Designing a minibinder against an archaeal OB domain-containing protein

The surface covered by the binder had two parts: a helix bearing both hydrophobic and charged side chains, and a neighbouring patch of strands and loops with exposed backbone groups. It belonged to an OB domain-containing protein from Archaea, and the binder, a 70-residue miniprotein, met it with two helices.

Target sequence: MTENSQLASKKVHVEKIVTGEYVESEGYGVLRVSDGSKISRVRILGTVVDRYVSNDGEYSSITLDDATETIRAKAFKKRADTLAKLEIGDIADVTGSVREYDGEIYINSFAVQKISDPNFELLRKVELSQQVELQSSEDKPEKLHEDVEALILKTISEVGSDGASLDDLTSVLNDLDYNDILEAVKSLLHKGDLYEPKRGVFKQV

Starting binder sequence: NRMTPEEKRAEIDRRVAALQRYYERAFEGFLERVRRAGLGSPEFVEFLEVLFEEILSHNLRLKRAILERQ

Predicted starting complex, target first:
């Protein structure tokens, strides 16, 4: 079975993330890591060592410790309850986008799974120790480019008049490849079907 | 409802020991499966044991620190 590692979340140790260089280009962020590669989506497994939930429940965070470093994972608005369910001491496998705010690199979380079987911790550690990753040049998916564009326009119309960020789109359309969403947004901007009233936020014309 | 320092230490020791036994049982089961699959070379088993010890040591240290803060 072939895995599309270029478009999938990259399993890494926290240290590789927090020692990377966050670069924002054309309104989109990419983390350059110590091995020279660039990543935007990551998957990390660690122990919850701190947590916070705002009084209104619209923001939550956890701090994960994977024995190499610690990092904060954050969730906003409707997604806040996904992290709020975790307790300090839980083992969590978190998938999200690498973001930066005020010098802090963090994970904007869009998926989390609580891990109860220690063997999954062992298997993750084996995988990262061997650094086994498939670099893939697989053909792009069966979906037509216009189908992705239609889903994006529908999603933006459902989010409301304030528009949607790329992170919003990837969170809602989590079954689509990140790069397909990005290319479709670029195409819609070029065609005039979307505009960018402020950096990182897209609205339908 | 407050515990004495001695009672708290004993409860922490019990919980840390329980976590250790839970991890050790899971690893023993995994090694048995590795050996049954014919993958249990001495080199590979030693590699797994090193990684398991790192995981266990880290998680026991974190568990104790978390419980001490409560």
């Amino acid at each position: 079975m072939t895995e599309n590692s270029q478009l999938a979340s990259k399993k890494v140790h926290v240290e590789k993330i927090v020692t990377g260089e966050y670069v924002e280009s054309e309104g989109y962020g990419v983390l350059r890591v110590s091995d020279g590669s660039k990543i935007s989506r990551v998957r990390i497994l660690g122990t919850v060592v701190d947590r916070y939930v705002s009084n209104d429940g619209e923001y939550s965070s956890i701090t994960l410790d994977d024995a190499t470093e610690t990092i904060r994972a954050k969730a906003f608005k409707k997604r806040a309850d996904t992290l709020a369910k975790l307790e300090i001491g839980d083992i969590a496998d978190v998938t999200g986008s690498v973001r930066e705010y005020d010098g802090e690199i963090y994970i904007n979380s869009f998926a989390v799974q609580k891990i109860s079987d220690p063997n999954f911790e062992l298997l993750r550690k084996v995988e990262l120790s061997q650094q086994v990753e498939l670099q893939s040049s697989e053909d792009k998916p069966e979906k037509l480019h216009e189908d992705v564009e239609a889903l994006i326009l529908k999603t933006i119309s459902e989010v409301g008049s304030d528009g949607a960020s790329l992170d919003d789109l990837t969170s809602v359309l989590n079954d689509l490849d990140y790069n397909d969403i990005l290319e479709a947004v670029k195409s819609l901007l070029h065609k005039g079907d979307l505009y960018e009233p402020k950096r990182g936020v897209f609205k339908q014309v | 409802n407050r515990m004495t320092p001695e009672e708290k230490r004993a409860e922490i020791d019990r919980r840390v020991a329980a976590l250790q036994r839970y991890y050790e049982r899971a690893f023993e089961g995994f090694l048995e499966r590795v050996r049954r699959a014919g993958l249990g070379s001495p080199e590979f088993v030693e590699f797994l044991e090193v990684l398991f010890e790192e995981i266990l040591s880290h998680n026991l240290r974190l568990k104790r620190a978390i419980l001490e803060r409560q």

All structures and binding outcomes described here were computed, and none was measured.

At the start, the binder's first helix laid Tyr22, Tyr23, Ala26, Phe27 and Phe30 along the target from Ser116 to Leu123. Its second helix set Phe47, Leu51, Glu54 and Ile55 against the target's helix, then reached the strands and loops with His58, Asn59, Leu62, Ile66 and Arg69. Each variant was made from, and compared with, the best design up to that point, called the parent sequence.

Variant 1. With tyrosine in place of Ile55 and glutamate in place of His58, both on the second helix, the binder ranked far worse. Ile55 had nestled among the target's Glu121, Leu122 and Lys125, while His58 had hydrogen-bonded to the target's Asp65 and Ala67 backbone. The variant could not be placed reliably on the target. Tyrosine may have been too bulky, and glutamate may have been repelled by the target's Asp65, but the two effects could not be separated. Neither edit was kept.

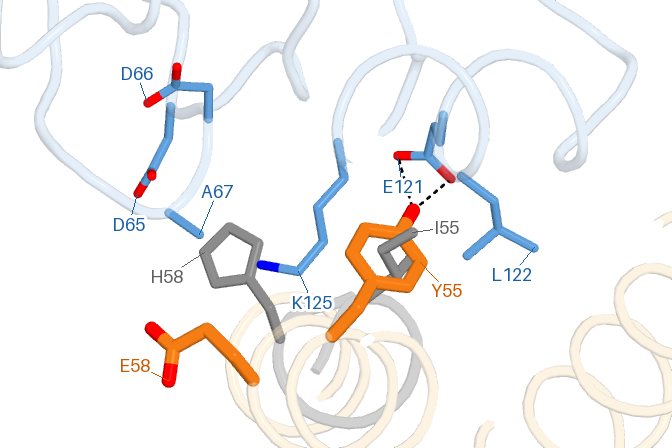
Tyrosine in place of Ile55 and glutamate in place of His58, with old side chains gray, new ones orange, and target residues including Asp65, Ala67, Glu121 and Lys125 blue. In every panel, a dashed line is a polar contact in that particular model; the text goes by what most predictions agree on, which may be fewer bonds.

Variant 2. Alanine in place of Arg33 and asparagine in place of Leu51 increased predicted affinity. On the first helix, Arg33 had only grazed the target's Asn119, and alanine made no lasting contact. On the second, Leu51 had rested on the target's Lys125 and Val126, whereas asparagine lay against the lysine alone. The binder's Arg69 also lost its hydrogen bond to the backbone of target Val49. A polar amide may have been a better neighbour for lysine, although neither edit was tested alone. Both entered the parent sequence.

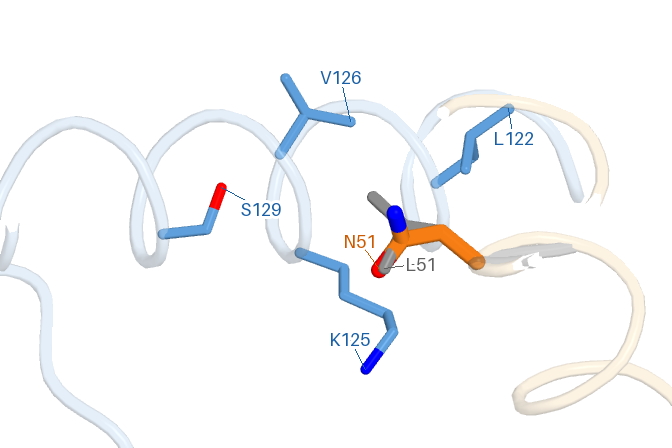
Asparagine in place of Leu51, beside the target's Leu122, Lys125, Val126 and Ser129.

Variant 3. A binder with leucine in place of Phe30, valine in place of Ile55 and tyrosine in place of His58 ranked better. Tyr58 retained the histidine's hydrogen bonds, added one to the backbone of target Asp65 and laid its ring against that residue. Val55 kept the isoleucine's partners, while Leu30 touched the target's Asn119 but no longer its Leu122 or Leu123. The binder's Asn51 now hydrogen-bonded to target Lys125 and touched target Val126. Meanwhile, the binder's Asn59 lost its hydrogen bond to target Thr47, and its Tyr23 and Leu62 stopped packing against target Glu121 and Asp65, respectively. The new polar bonds plausibly outweighed these losses, but the gain belonged to the three edits together, and all were carried forward.

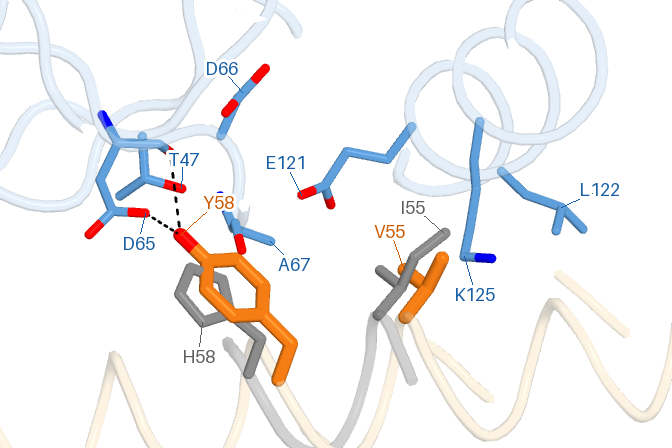
Tyrosine in place of His58 and valine in place of Ile55, with the target's Asp65, Ala67, Glu121, Leu122 and Lys125.

Variant 4. Arginine in place of Phe44 and tyrosine in place of Phe47 left predicted affinity essentially unchanged. Early in the second helix, Phe44 had lacked a regular partner, and arginine formed a salt bridge with target Glu146. Tyr47 leaned on target Val126 as phenylalanine had, and the binder's Phe52 settled against target Leu122. Exposed salt bridges often add little because water competes for both charges, which may have applied here. The parent sequence stood.

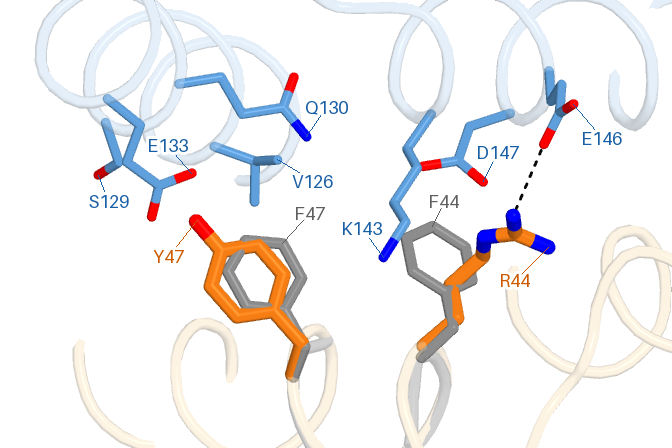
Tyrosine in place of Phe47 and arginine in place of Phe44, near the target's Val126, Gln130 and Glu146, with the old binder overlaid on the new pose.

Variant 5. The ranking held about level with arginine in place of Tyr22 and alanine in place of Arg36, both on the first helix. Arg22 reproduced the tyrosine's hydrogen bond to the backbone of target Ser116 and its contact with target Pro118, suggesting that a ring was not required. Position 36 had no stable contact before or after. The edits were dropped.

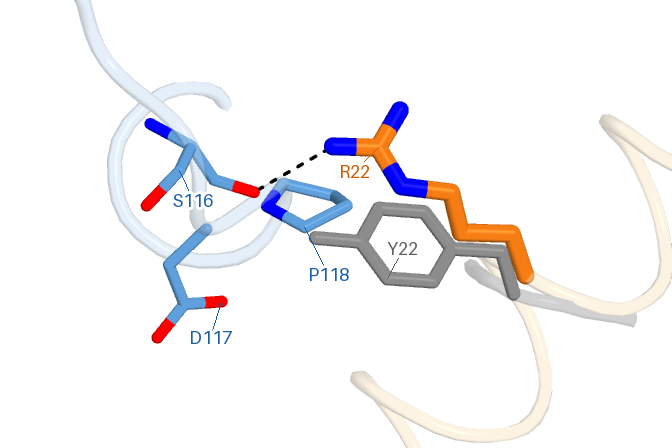
Arginine in place of Tyr22, next to the target's Ser116, Asp117 and Pro118.

Variant 6. Arginine in place of both Leu39 and Phe44 gave much the same predicted affinity. Neither original residue had engaged the target consistently. Arg39, in a binder loop, touched the target's Glu146 and formed salt bridges with its Glu149 and Asp193, but also approached its positively charged Lys191. Arg44 paired with target Asp147, and the binder's Leu30 and Ala33 gained contacts around target Leu151. Repulsion and the cost of stripping water from charges may have offset these additions. The parent sequence was retained.

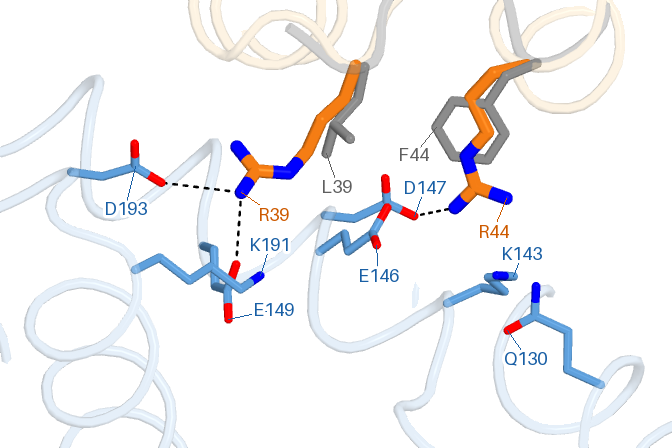
Arginine in place of Leu39 and of Phe44, near the target's Glu146, Asp147, Glu149, Lys191 and Asp193, with the old binder overlaid on the new pose.

Variant 7. Combining arginine in place of Tyr22 with arginine in place of Phe44 made no appreciable difference to the ranking. Arg22 again preserved the contacts with target Ser116 and Pro118. This time Arg44, like the phenylalanine before it, found no steady partner, which suggested that its earlier salt bridges had been incidental. Neither edit was adopted.

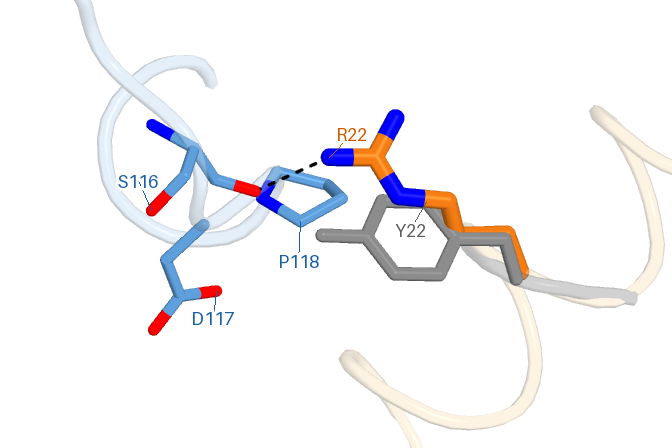
Arginine in place of Tyr22, shown with target residues Ser116 to Pro118.

Variant 8. With histidine in place of Tyr22, arginine in place of Leu30 and proline in place of Glu54, predicted affinity decreased sharply. His22 kept the contacts with target Ser116 and Pro118, and Arg30 still touched target Asn119. Glu54 had lain against target Lys125 and formed a salt bridge with it, and proline did neither. The binder's Asn51 also lost hold of target Lys125 and Val126, although its Phe47 and Leu48 gained contacts with target Ser129 and Leu122, respectively. Proline, which is uncharged and disrupts helical hydrogen bonding, was the likeliest cause, though it was not tested alone. The variant was discarded.

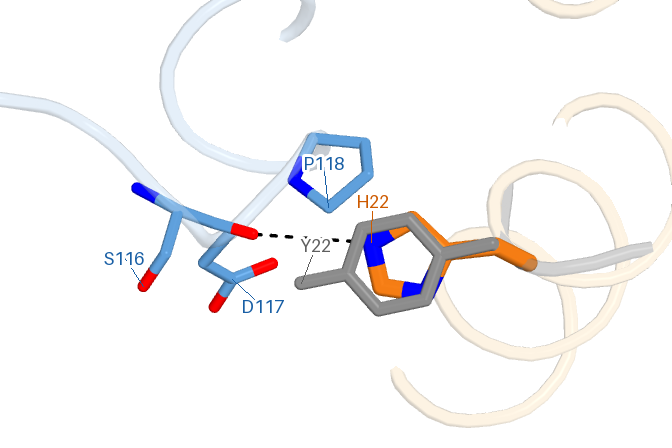
Histidine in place of Tyr22, beside the target's Ser116, Asp117 and Pro118.

Variant 9. Phenylalanine in place of Tyr23 and lysine in place of Phe47 ranked on a par with the parent sequence. Phe23 stayed against target Pro118 but, lacking a hydroxyl, lost the hydrogen bond to target Glu121, which therefore seemed dispensable here. Lys47 maintained the contact with target Val126, presumably through its hydrocarbon stem, and the binder's Phe52 gained packing against target Leu122. The edits were not kept.

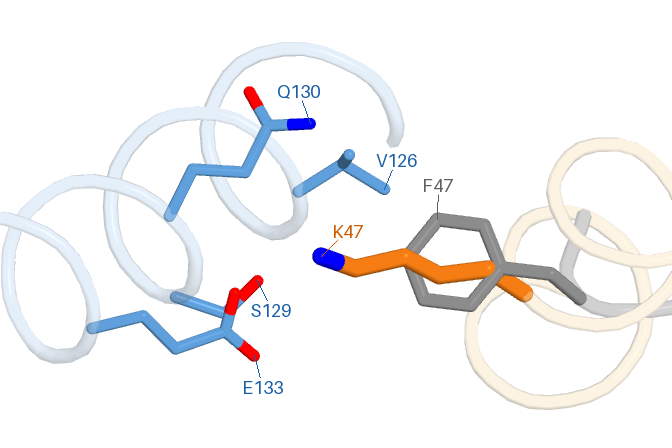
Lysine in place of Phe47, with the target's Val126, Ser129, Gln130 and Glu133.

Variant 10. Predicted affinity hardly moved with tyrosine in place of Phe47, threonine in place of Val50 and leucine in place of Ile66, all on the second helix. Tyr47 still met target Val126, and position 50 remained without a stable contact. Leu66 kept the contact with target Ile88 and added one with target Val49, so this hydrophobic patch appeared to accept either shape. The parent sequence stayed as it was.

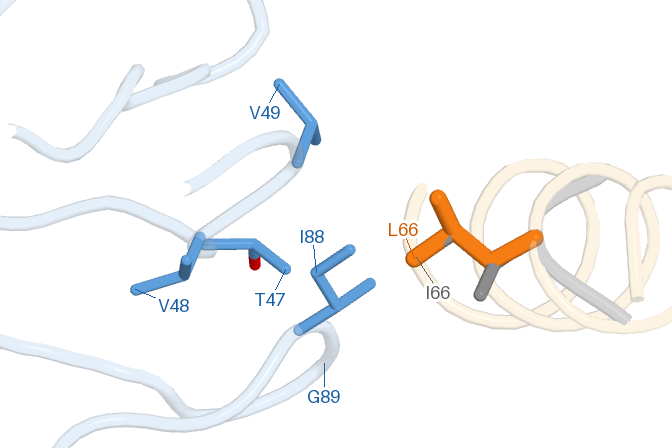
Leucine in place of Ile66, near the target's Val49, Ile88 and Gly89.

Variant 11. Tryptophan in place of Tyr23, isoleucine in place of Asn51 and asparagine in place of Tyr58 ranked much worse. Trp23 touched the target's Ile91, Pro118 and Glu121 but made no hydrogen bond to the glutamate. Ile51 lay on the target's Leu122 and Val126 without bonding to its Lys125. The short Asn58 touched only target Ala67, forfeiting the tyrosine's hydrogen bonds, and the binder's Glu54, Val55 and Leu62 lost or shifted some packing. The added hydrophobic contacts apparently could not replace the polar ones, and the edits were set aside.

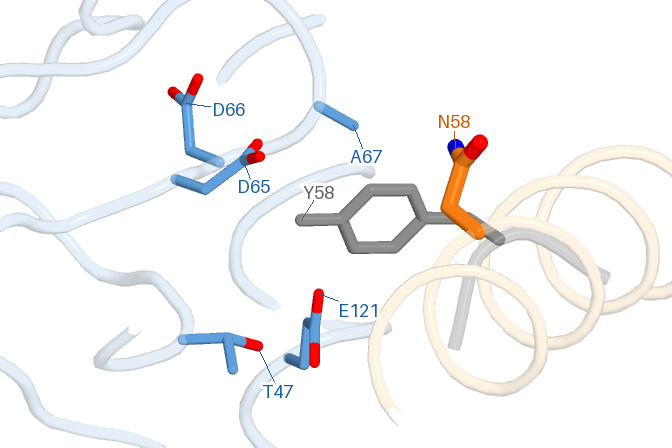
Asparagine in place of Tyr58, beside the target's Asp65, Asp66 and Ala67.

Variant 12. Alanine in place of Val55 and phenylalanine in place of Tyr58 brought a large decrease in predicted affinity. Alanine lost the valine's contacts with target Glu121, Leu122 and Lys125. Phe58 still covered target Asp65 and Ala67 but had no hydroxyl to bond with them. Hydrogen bonds from the binder's Tyr23 to target Glu121 and from its Asn51 to target Lys125 also disappeared. Both an unfilled space and the missing hydroxyl could have contributed. Neither edit went forward.

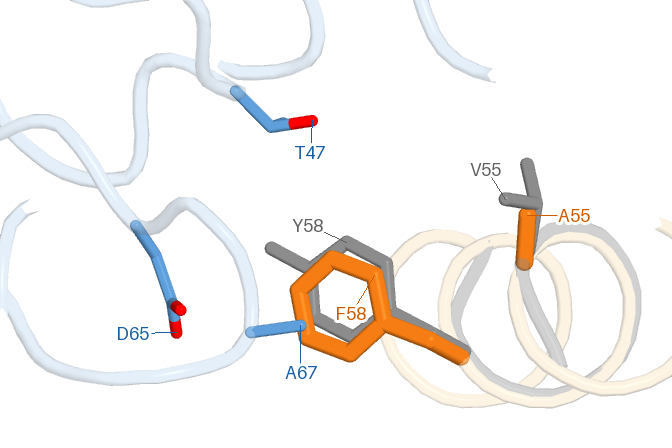
Phenylalanine in place of Tyr58 and alanine in place of Val55, with the target's Thr47, Asp65 and Ala67 and the old binder overlaid on the new pose.

Variant 13. With aspartate in place of Asn51 and phenylalanine in place of Tyr58, the design ranked far worse. No dependable binding arrangement emerged, so the new contacts were unknown. In the parent sequence, Asn51 had hydrogen-bonded to target Lys125, and Tyr58 to target Asp65 and Ala67. The missing hydroxyl, shared with variant 12, was a reasonable suspect, but the new charge at position 51 could also have mattered. The parent sequence remained.

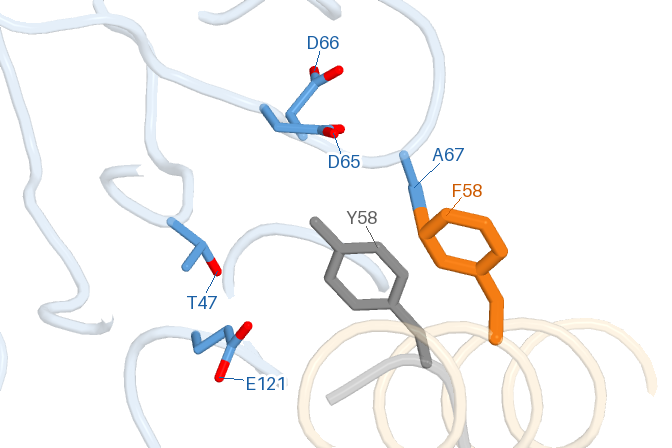
Phenylalanine in place of Tyr58, near the target's Thr47, Asp65, Ala67 and Glu121.

Variant 14. Serine in place of Ala26, tryptophan in place of Phe52 and alanine in place of Val55 decreased predicted affinity steeply. Ala26 had sat against target Pro118, with its backbone hydrogen-bonded to target Asn119. Phe52 had only brushed target Leu122, while Val55 had fitted against the target's helix. The modelled complex was too uncertain for its contacts to explain the result. Alanine at position 55 again accompanied a large loss, although serine's polarity or tryptophan's bulk may have played a part. All three edits were dropped.

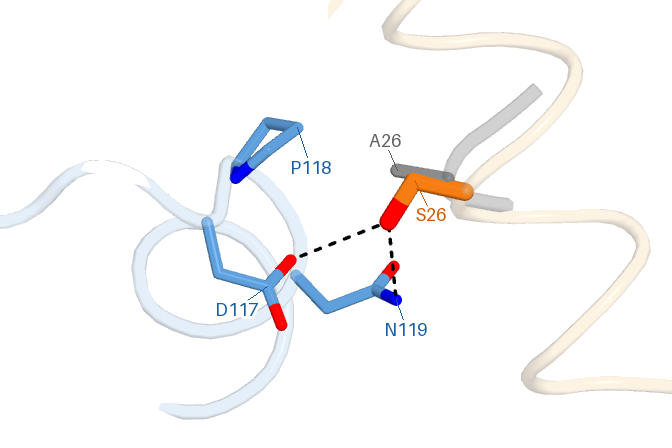
Serine in place of Ala26, with the target's Asp117, Pro118 and Asn119.

Variant 15. Isoleucine in place of Leu30, alanine in place of Phe52 and aspartate in place of Arg69 left the ranking about the same. Ile30 kept the contact with target Asn119, Ala52 rested on target Leu122, and Asp69 gave up the arginine's faint contact with target Val49. The binder's Tyr23 and Phe27 gained packing near the start of the target's helix, while its Val55 lost touch with target Leu122. The large side chains at positions 52 and 69 thus seemed to contribute little. The edits were not adopted.

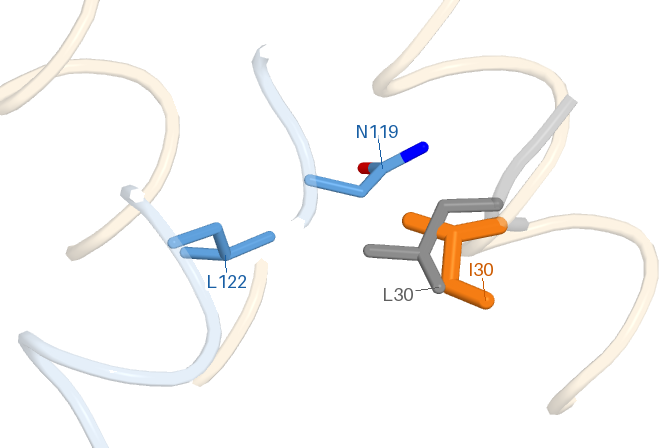
Isoleucine in place of Leu30, beside the target's Asn119 and Leu122.

Variant 16. Phenylalanine in place of Leu30, leucine in place of Asn51 and histidine in place of Tyr58 restored three starting residues, and the design ranked much worse. Phe30 regained target Leu122, but Leu51 lay against target Lys125 and Val126 without a hydrogen bond, and His58 merely touched target Ala67. The binder's Phe47 shifted from target Val126 to Ser129, and its Leu62 regained target Asp65. As in variant 11, the loss of hydrogen bonds at positions 51 and 58 offered a plausible explanation. The parent sequence was kept.

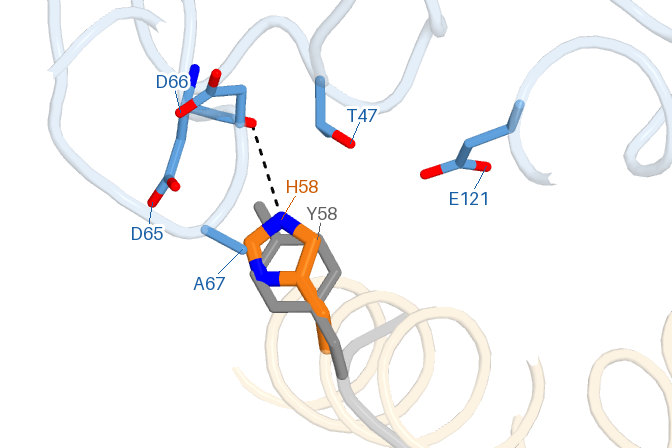
Histidine in place of Tyr58, with the target's Thr47, Asp65, Asp66 and Ala67.

The best design overall was variant 3, which differed from the start by carrying Leu30, Ala33, Asn51, Val55 and Tyr58. It ranked far better than the starting binder, and its interface was predicted with confidence.

Final binder sequence: NRMTPEEKRAEIDRRVAALQRYYERAFEGLLEAVRRAGLGSPEFVEFLEVNFEEVLSYNLRLKRAILERQ

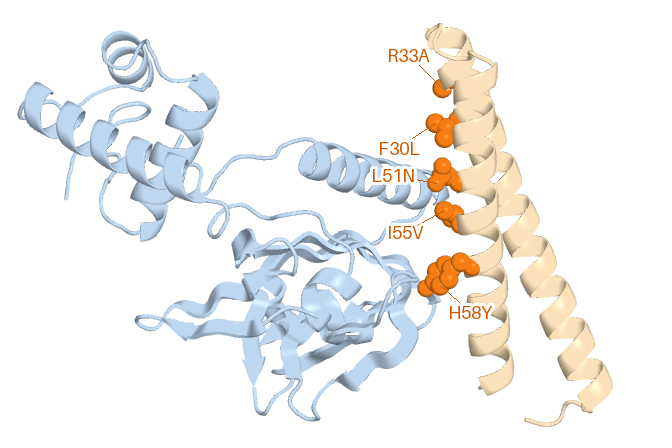
The whole final complex, with the target pale blue, the binder pale orange and the side chains that differ from the start as orange spheres.

Against this target, the predictions favored a close fit and well-placed polar groups along the binder's second helix. They favored tyrosine at position 58, bonded to target Asp65 and Ala67, and a medium-sized branched hydrophobic residue such as valine at 55. Asparagine at 51 and glutamate at 54 suited target Lys125. These preferences were inferences, since every variant combined edits. The binder's Phe27, Asn59 and Leu62 also held contacts but were never varied.

The surrounding binder positions were more forgiving. The predictions accepted tyrosine or arginine at 22, tyrosine or phenylalanine at 23, leucine or isoleucine at 30 and 66, and phenylalanine, tyrosine or lysine at 47, while extra salt bridges from 39 and 44 brought no evident gain. They favored avoiding proline at 54, tiny or bulky residues at 55, and combinations that replaced Asn51 or removed the hydroxyl of Tyr58.